# Designing an antibody Fv against a DUF2493 domain-containing protein

Our target is a DUF2493 domain-containing protein from a marine sediment metagenome: MKVIIAGSRQIMNYQLVSAVISNTLSKYNIQITEIVSGCAGGVDTLGEQWALEHGVKVEPFPALWDDITVPNALIRTNKFGKQYNARAGFQRNEKMAQYGDVLIAVWDGESRGTRDMIKAAKSKNLAVYVYNTSIGG

The starting design is an antibody Fv, each chain numbered sequentially: VH: QVQLQQSGSELVRPGASVKLSCKASGYTYSIALIHWVKQRPGQGLEWIGTIFLLFGTIYYDEKFKNKATLTVDTSSSTAFMQLSSLTSEDSAVYFCTRATYSPSRGLLLDYWGQGTLVTVSA VL: QAVVTQESALTTSPGETVTLTCRSSTGAITKNDYVNWVQEKPDHFFTGLIGDITNRLPGVPARFSGSLIGHKAALTITGAQTEDESVYFCALWIKRVDVFGGGTKLTVL

The two are predicted to dock like this:
Amino acid sequence: MKVIIAGSRQIMNYQLVSAVISNTLSKYNIQITEIVSGCAGGVDTLGEQWALEHGVKVEPFPALWDDITVPNALIRTNKFGKQYNARAGFQRNEKMAQYGDVLIAVWDGESRGTRDMIKAAKSKNLAVYVYNTSIGG
Amino acid sequence: QVQLQQSGSELVRPGASVKLSCKASGYTYSIALIHWVKQRPGQGLEWIGTIFLLFGTIYYDEKFKNKATLTVDTSSSTAFMQLSSLTSEDSAVYFCTRATYSPSRGLLLDYWGQGTLVTVSA
Amino acid sequence: QAVVTQESALTTSPGETVTLTCRSSTGAITKNDYVNWVQEKPDHFFTGLIGDITNRLPGVPARFSGSLIGHKAALTITGAQTEDESVYFCALWIKRVDVFGGGTKLTVL
């Protein structure tokens, strides 16, 4: 199965993210073939390190902020006068949901990018497992 | 250009310890690690151990877990390997090498140190 | 206990194409593996060449290319130069360890 690892950019606890991945795969008997990564900071990066340490392939889906030629781009201008696609992250999440089989999300309960990833995965009928870090405390 | 600068040659007596250094400069993190590698004359490369720089995870080859101790000082961007209880079998050139991971490029062994010669002599 | 195997020596001539191979005792090398190629020049001067099987590192001449051939990783030098006379190592990432091959000594005559 192709497993999407997504979550909040501010979560940097590798022991937590590693345990969530390993325990979820074991508990639900998921036979992972690759990690699907959005290539963002935080949980995405921790999932990539988990993949390296476990000999699992990473399939990258970077957000193409600078590609304003994509269909349905929302073109904005940053403080330096450069145009960018403000929807690149959401469009990347849609592509990941089309590609993957499972979502494991480590979420602070607030991240909009993670909320969108969960929504996209549910709309594609993926198996979705959410670990909310704000509840365990 | 990112380079790994290793400490100078060591001539030491049996039973002593030595601490080798490996300083990196000018690199941007995603996931990075330092391997330490041993090369004896006419021999191939022997992996000693690895330290992941982002989270400090350390792995050793079984043969070296009681010989080598890996550390890193993040403020100076310097990795260290201490070799203890030295014998003539530890006489070799020791290299550090960096591997970096990015989603677009995969895992790359991109930079090597110049090597540190350790000679153990009575 | 993984063993990575390379040709011990190969000879070529300037302008020729030569291919070095890298095989794993753990099974076929596939697109899902991380393989690096490293050049050792005289006086222990190591330089990375290829990572992730095919990705040429910055500054590496275009005559160096990496590929999969059957169950093996391969380093091909198209139009060999006399300065390519070196020892070439492959490294296979197995979980958290890079396992090095024994090295191939390339002679360019």

All structures and binding effects described here come from computational models; none has been measured in an experiment.

## VH Y to I at 59, Y to F at 101, P to I at 103; VL N to Y at 32

We begin with four substitutions at once. In the starting design, VH Y59 packs on the target's E53 and hydrogen-bonds to it. VH Y101 packs on the target's E48, L52 and V58, VH P103 sits against its C39 and P60, and VL N32 only grazes its K57. The variant shows a large predicted loss, so the starting design remains the best so far. The model places none of the new side chains reliably. I at 59 cannot form the side-chain hydrogen bond, which may contribute, but four changes together leave the blame unassigned.

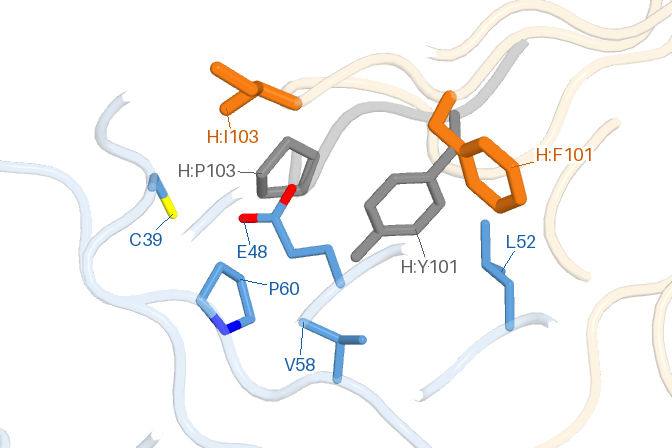
VH P to I at position 103 and Y to F at position 101, laid onto the earlier design's pose, near target residues C39, E48, L52, V58 and P60; old side chains are gray, new ones orange and target residues blue. In every panel, a dashed line is a polar contact in that particular model; only those that persist from model to model count as bonds in the text.

## VH Y to I at position 101

Here Y101 changes alone. It lies in CDR-H3, against the target's E48, L52 and V58. With I there, the modelled interaction gets much weaker, and the substitution is dropped. No dependable position emerges for I101. I is greasy enough for L52 and V58 but has no aromatic ring, so the loss probably reflects the missing ring.

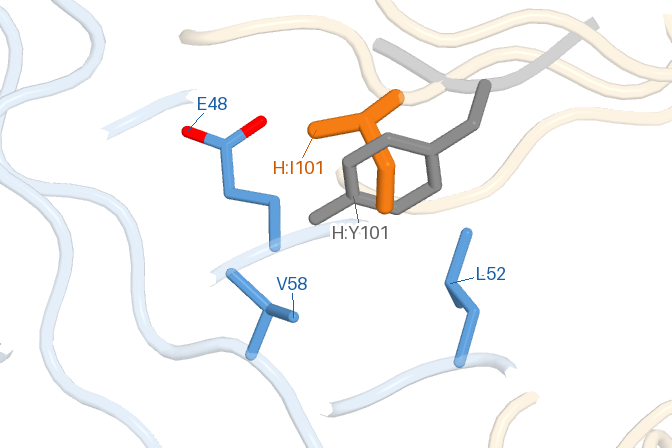
VH Y to I at position 101, with target residues E48, L52 and V58.

## VH F to V at 52, T to E at 57, Y to G at 101; VL Y to D at 34

This variant again starts from the original design. VH F52 packs on the target's Q49 and E53, and VH T57 lightly touches the same pair. VH Y101 has the contacts we just met, and VL Y34 packs on the target's L52. The variant ranks far lower in the predictions, and nothing is carried forward. None of the four new residues is placed with confidence. Three aromatic side chains disappear together, a likely source of trouble, though their shares cannot be separated.

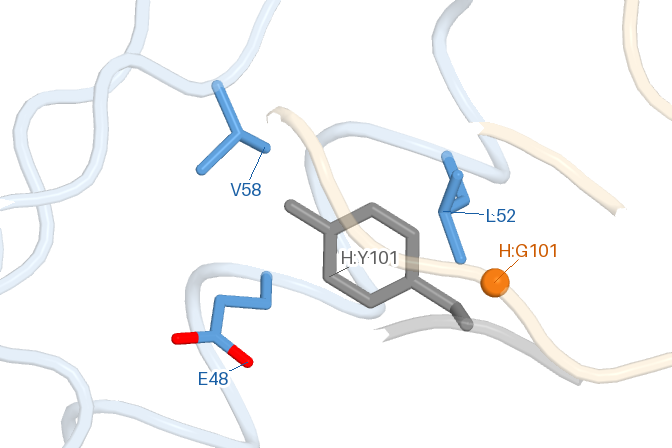
VH Y to G at position 101, laid onto the earlier design's pose, with target residues E48, L52 and V58.

## VH Y to R at position 101

Back to position 101 alone, with R replacing the Y that packs on the target's E48, L52 and V58. A large predicted loss follows, and Y101 stays. The model cannot settle R101 into a trustworthy position. R could in principle attract the acidic E48, but any such attraction apparently doesn't make up for losing the aromatic ring.

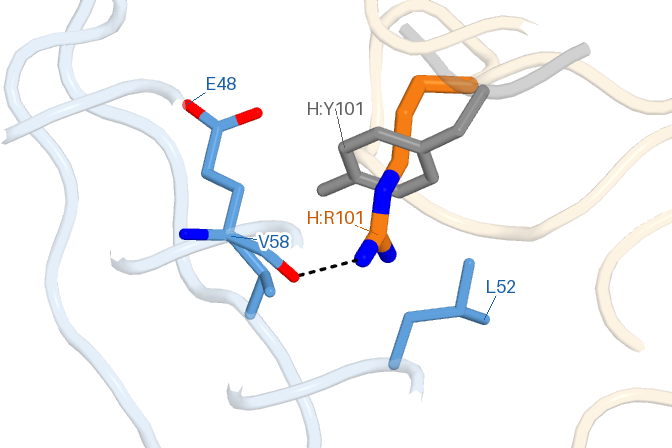
VH Y to R at position 101, with target residues E48, L52 and V58.

## VH Y to D at position 101

The same Y now becomes D, a shorter, negatively charged residue facing the same three target residues. The variant ranks far lower than the best design so far, which keeps its Y. Again the new residue has no reliable modelled position. D lacks the ring and brings a negative charge near the target's E48, so a poor fit is a reasonable inference.

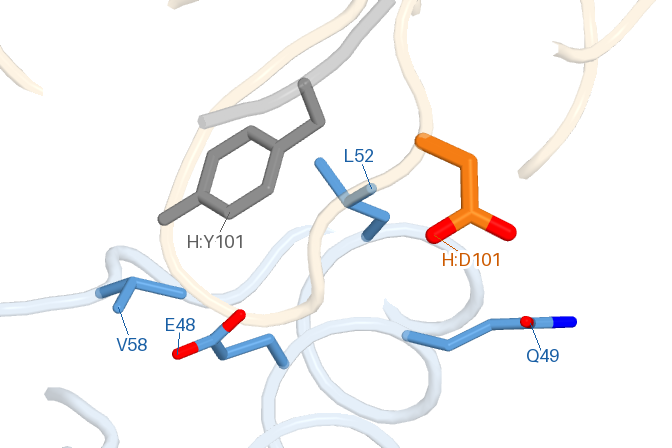
VH Y to D at position 101, laid onto the earlier design's pose, with target residues E48, Q49, L52 and V58.

## VH F to K at position 52

We move to CDR-H2, where F52 packs on the target's Q49 and E53. K replaces it. The modelled interaction weakens greatly, and F52 is retained. K52 isn't confidently placed. Its positive charge might have suited E53, yet the prediction suggests that the aromatic bulk of F matters more here.

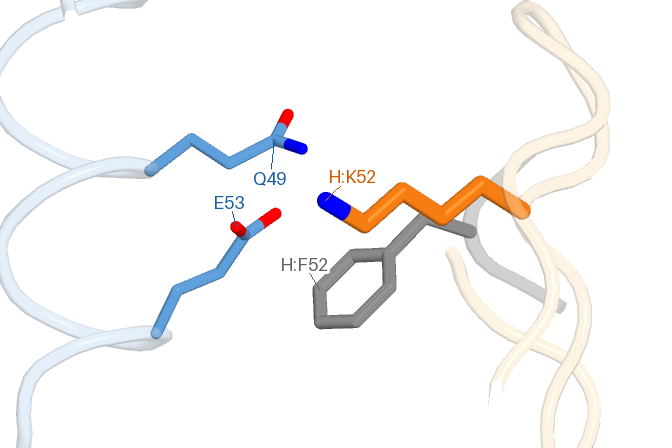
VH F to K at position 52, laid onto the earlier design's pose, with target residues Q49 and E53.

## VH F to M at position 55

F55, also in CDR-H2, spreads over the target's M12, Y14, L46 and Q49. M takes its place. The predicted ranking is essentially unchanged, and the starting design is kept. M55 packs only on the target's Y14, so three contacts vanish without a visible penalty. The contacts alone don't explain that.

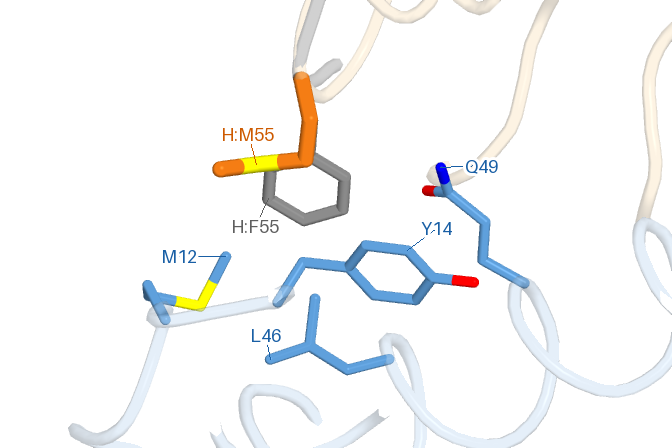
VH F to M at position 55, with target residues M12, Y14, L46 and Q49.

## VH L to M at 54, Y to F at 101, P to T at 103; VL K to Y at 31

Four substitutions again. VH L54 brushes the target's T45 and Q49, and VL K31 brushes its K57. VH Y101 and P103 hold their original contacts, with E48, L52 and V58 for the first and C39 and P60 for the second. The variant suffers a large predicted loss, and none of it is kept. All four new residues lack a dependable position. Y to F preserves the ring at 101, but the other changes prevent any verdict on that step.

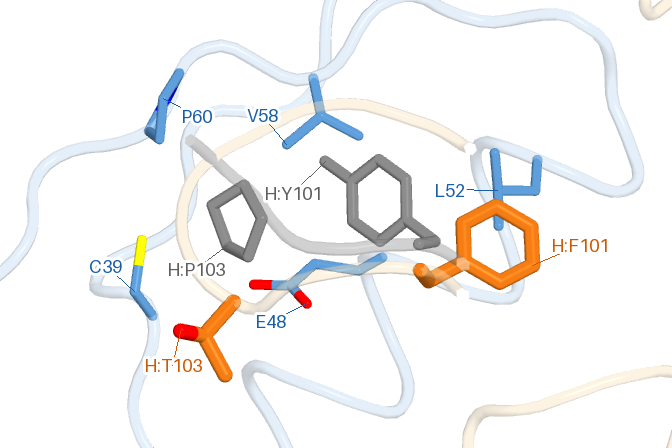
VH Y to F at position 101 and P to T at position 103, laid onto the earlier design's pose, with target residues C39, E48, L52, V58 and P60.

## VL W to V at position 93

On the light chain, W93 in CDR-L3 packs on the target's L52 and hydrogen-bonds to that residue's backbone. V replaces it. The variant ranks far lower by prediction, so W93 stays. V93 has no confident placement. V is much smaller and its side chain cannot hydrogen-bond, so both features of W are plausible losses.

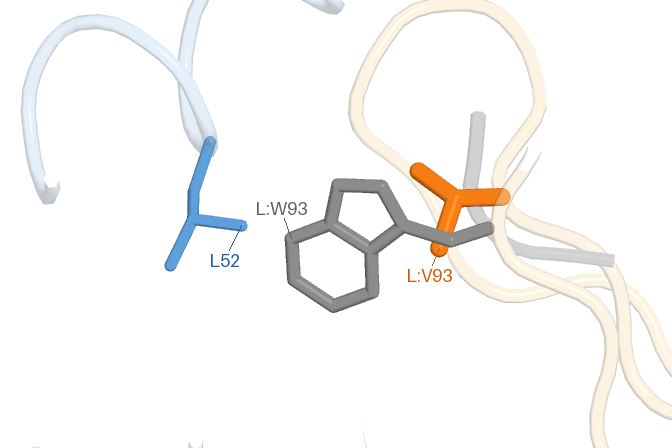
VL W to V at position 93, laid onto the earlier design's pose, with target residue L52.

## VH F to R at position 52

Position 52 returns, with R replacing the F that packs on the target's Q49 and E53. There is a large predicted loss, and F52 remains. The model is unsure where R52 goes. As with K, a positive charge near E53 appears not to replace the aromatic side chain.

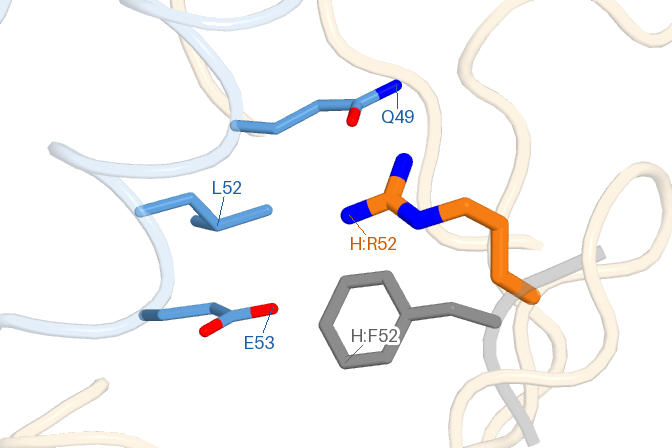
VH F to R at position 52, with target residues Q49, L52 and E53.

## VH Y to I at position 59

This substitution appeared earlier in a group and is now isolated. Y59 packs on the target's E53 and hydrogen-bonds to it. The modelled interaction gets plainly weaker, and Y59 is kept. I59 is not reliably placed. Its side chain cannot hydrogen-bond, a likely reason for the loss beside a charged residue.

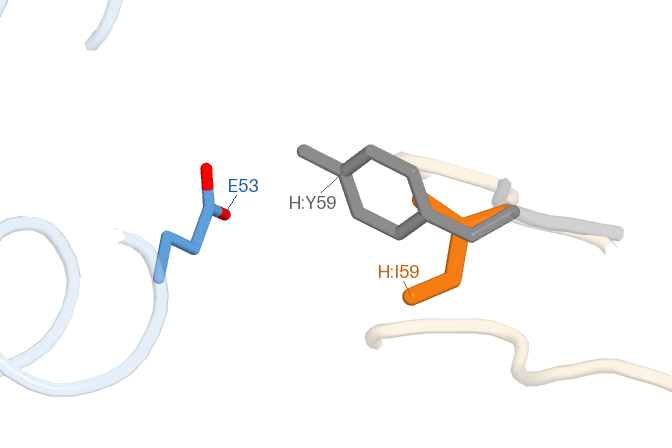
VH Y to I at position 59, laid onto the earlier design's pose, with target residue E53.

## VH F to L at 52, T to I at 57, Y to K at 59, P to R at 103

Four heavy-chain residues change together. F52 packs on the target's Q49 and E53, T57 lightly touches both, Y59 packs on and hydrogen-bonds to E53, and P103 sits against C39 and P60. The variant ranks far lower in the model, and the starting design still leads. No new side chain has a trustworthy position. Losing two aromatic residues may hurt, but the individual effects remain tangled.

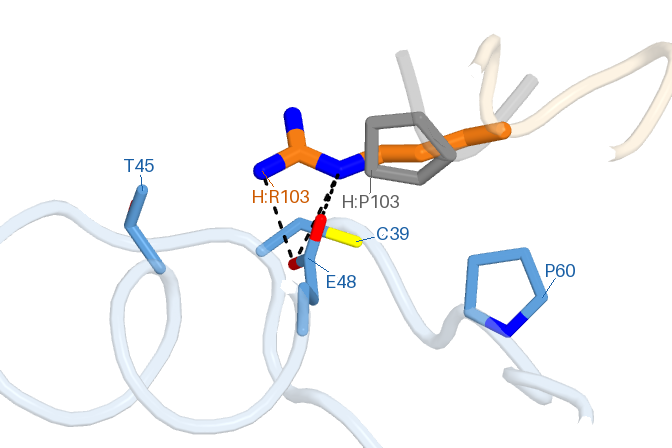
VH P to R at position 103, with target residues C39, T45, E48 and P60.

## VH F to H at position 55

F55 changes again, this time to H. The old residue covers the target's M12, Y14, L46 and Q49. This gives a large predicted gain, and H55 is carried forward in the new best design so far. H55 keeps packing on Y14 and Q49 and adds a hydrogen bond to E53. Nearby, VH P103 gains packing on the target's E48 and V58, while VH Y59 loses its packing on E53. A polar ring probably suits this mixed patch better than a purely greasy one.

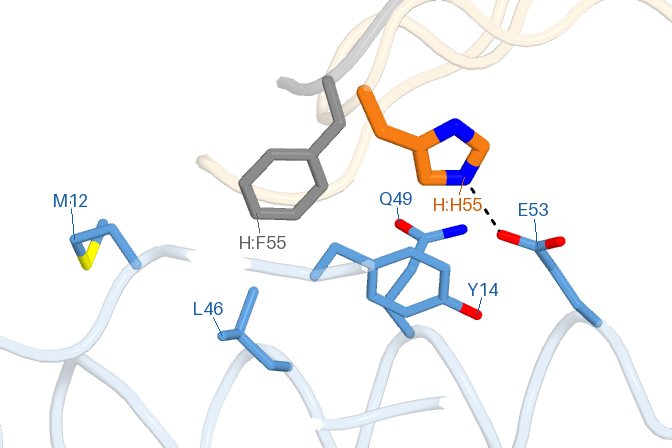
VH F to H at position 55, with target residues M12, Y14, L46, Q49 and E53.

## VL Y to F at position 34

Building on H55, we turn to VL Y34, which packs on the target's L52 and K57. F replaces it, removing only the hydroxyl. The variant ranks higher, a plain predicted gain, and F34 joins the best design so far. F34 keeps L52 but drops K57, while VH Y101 regains packing on E48. The fully nonpolar ring may simply suit greasy L52.

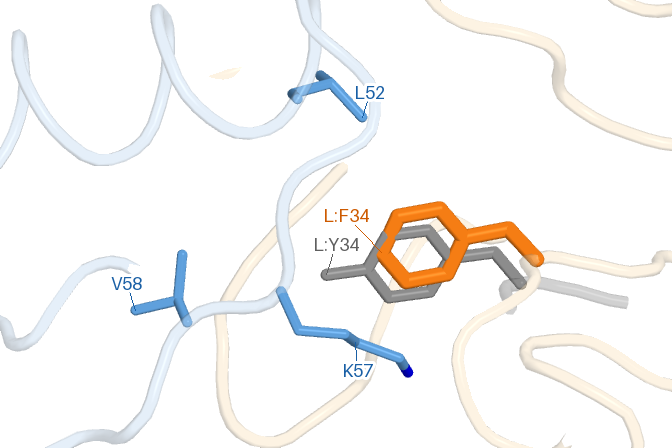
VL Y to F at position 34, with target residues L52, K57 and V58.

## VH H to T at 55, S to T at 104, L to F at 108; VL R to G at 96

VH H55 packs on the target's Y14 and Q49 and hydrogen-bonds to E53. VH S104 and L108 have no steady target contact, and VL R96 packs on E53 and forms a salt bridge with it. The modelled interaction gets plainly stronger, and all four substitutions are carried forward. T55 still packs on Y14 and Q49, now with a hydrogen bond to Q49. T104 reaches P60 and P62, F108 touches nothing steadily, and G96 gives up the salt bridge. The added contacts at 104 may help offset that loss, but the gain belongs to the group.

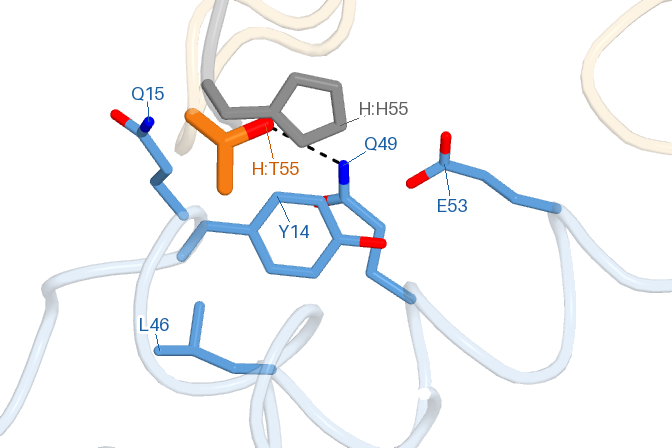
VH H to T at position 55, with target residues Y14, Q15, L46, Q49 and E53.

## VH I to K at 31, P to A at 103, T to L at 104; VL K to H at 95

In the best design so far, VH I31 packs on the target's E48, Q49 and L52, and P103 on C39, E48, V58 and P60. VH T104 covers P60 and P62, and VL K95 packs on H54 and G55. The variant shows a large predicted loss, and none of its substitutions is kept. K31 forms a salt bridge with E48 but loses the packing. A103 no longer reaches C39 or P60, L104 loses P62, and H95 makes only faint contact. Reduced packing is the likely theme, with no single culprit identified.

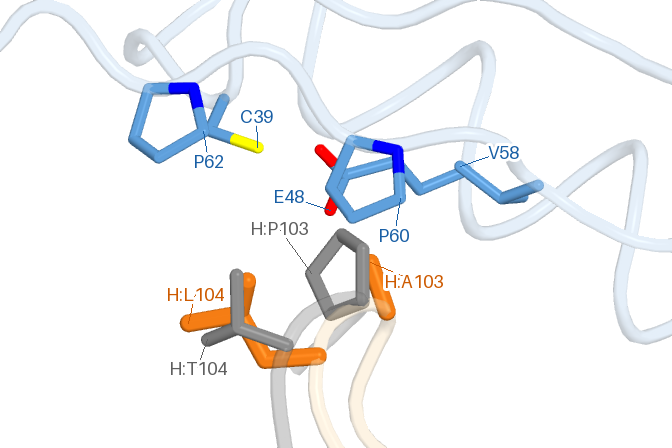
VH P to A at position 103 and T to L at position 104, with target residues C39, E48, V58, P60 and P62.

## The overall best design

The overall best carries T55, T104 and F108 in VH, and F34 and G96 in VL. It ranks far higher than the starting design in the predictions: VH: QVQLQQSGSELVRPGASVKLSCKASGYTYSIALIHWVKQRPGQGLEWIGTIFLLTGTIYYDEKFKNKATLTVDTSSSTAFMQLSSLTSEDSAVYFCTRATYSPTRGLFLDYWGQGTLVTVSA VL: QAVVTQESALTTSPGETVTLTCRSSTGAITKNDFVNWVQEKPDHFFTGLIGDITNRLPGVPARFSGSLIGHKAALTITGAQTEDESVYFCALWIKGVDVFGGGTKLTVL

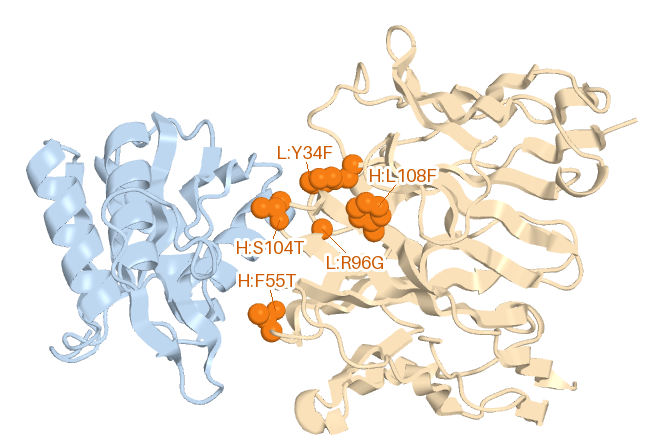
The whole final complex, with the target pale blue, the binder pale orange and the side chains that differ from the start as orange spheres.

## What this target wants from a binder

The predictions favor aromatic side chains around the target's 48 to 53 stretch. VH Y101 is the clearest case: I, R and D each cost heavily alone. F appears only in losing groups, so the hydroxyl's value is unresolved. VH F52 should also stay aromatic, since K and R both fail in the model despite nearby E53. VL W93 belongs against L52, where V is a poor substitute.

VH Y59 is best kept for its contact with E53; I alone brings a plain predicted loss. At VL 34, F is favored over Y, while D is seen only in a losing group.

VH 55 is the adaptable position. M changes little, H brings a large predicted gain, and T succeeds alongside other substitutions, so small or ringed polar residues both look worth trying beside Y14 and Q49.

The remaining advice is more tentative, because those edits came in groups. Keeping P at VH 103 and T at VH 104 preserves packing along C39, V58, P60 and P62, and I at VH 31 preserves packing on E48, Q49 and L52. VL K95 keeps its contact with H54 and G55. Above all, the predictions warn against trading well-packed side chains for charge alone, even when an acidic target residue lies close by.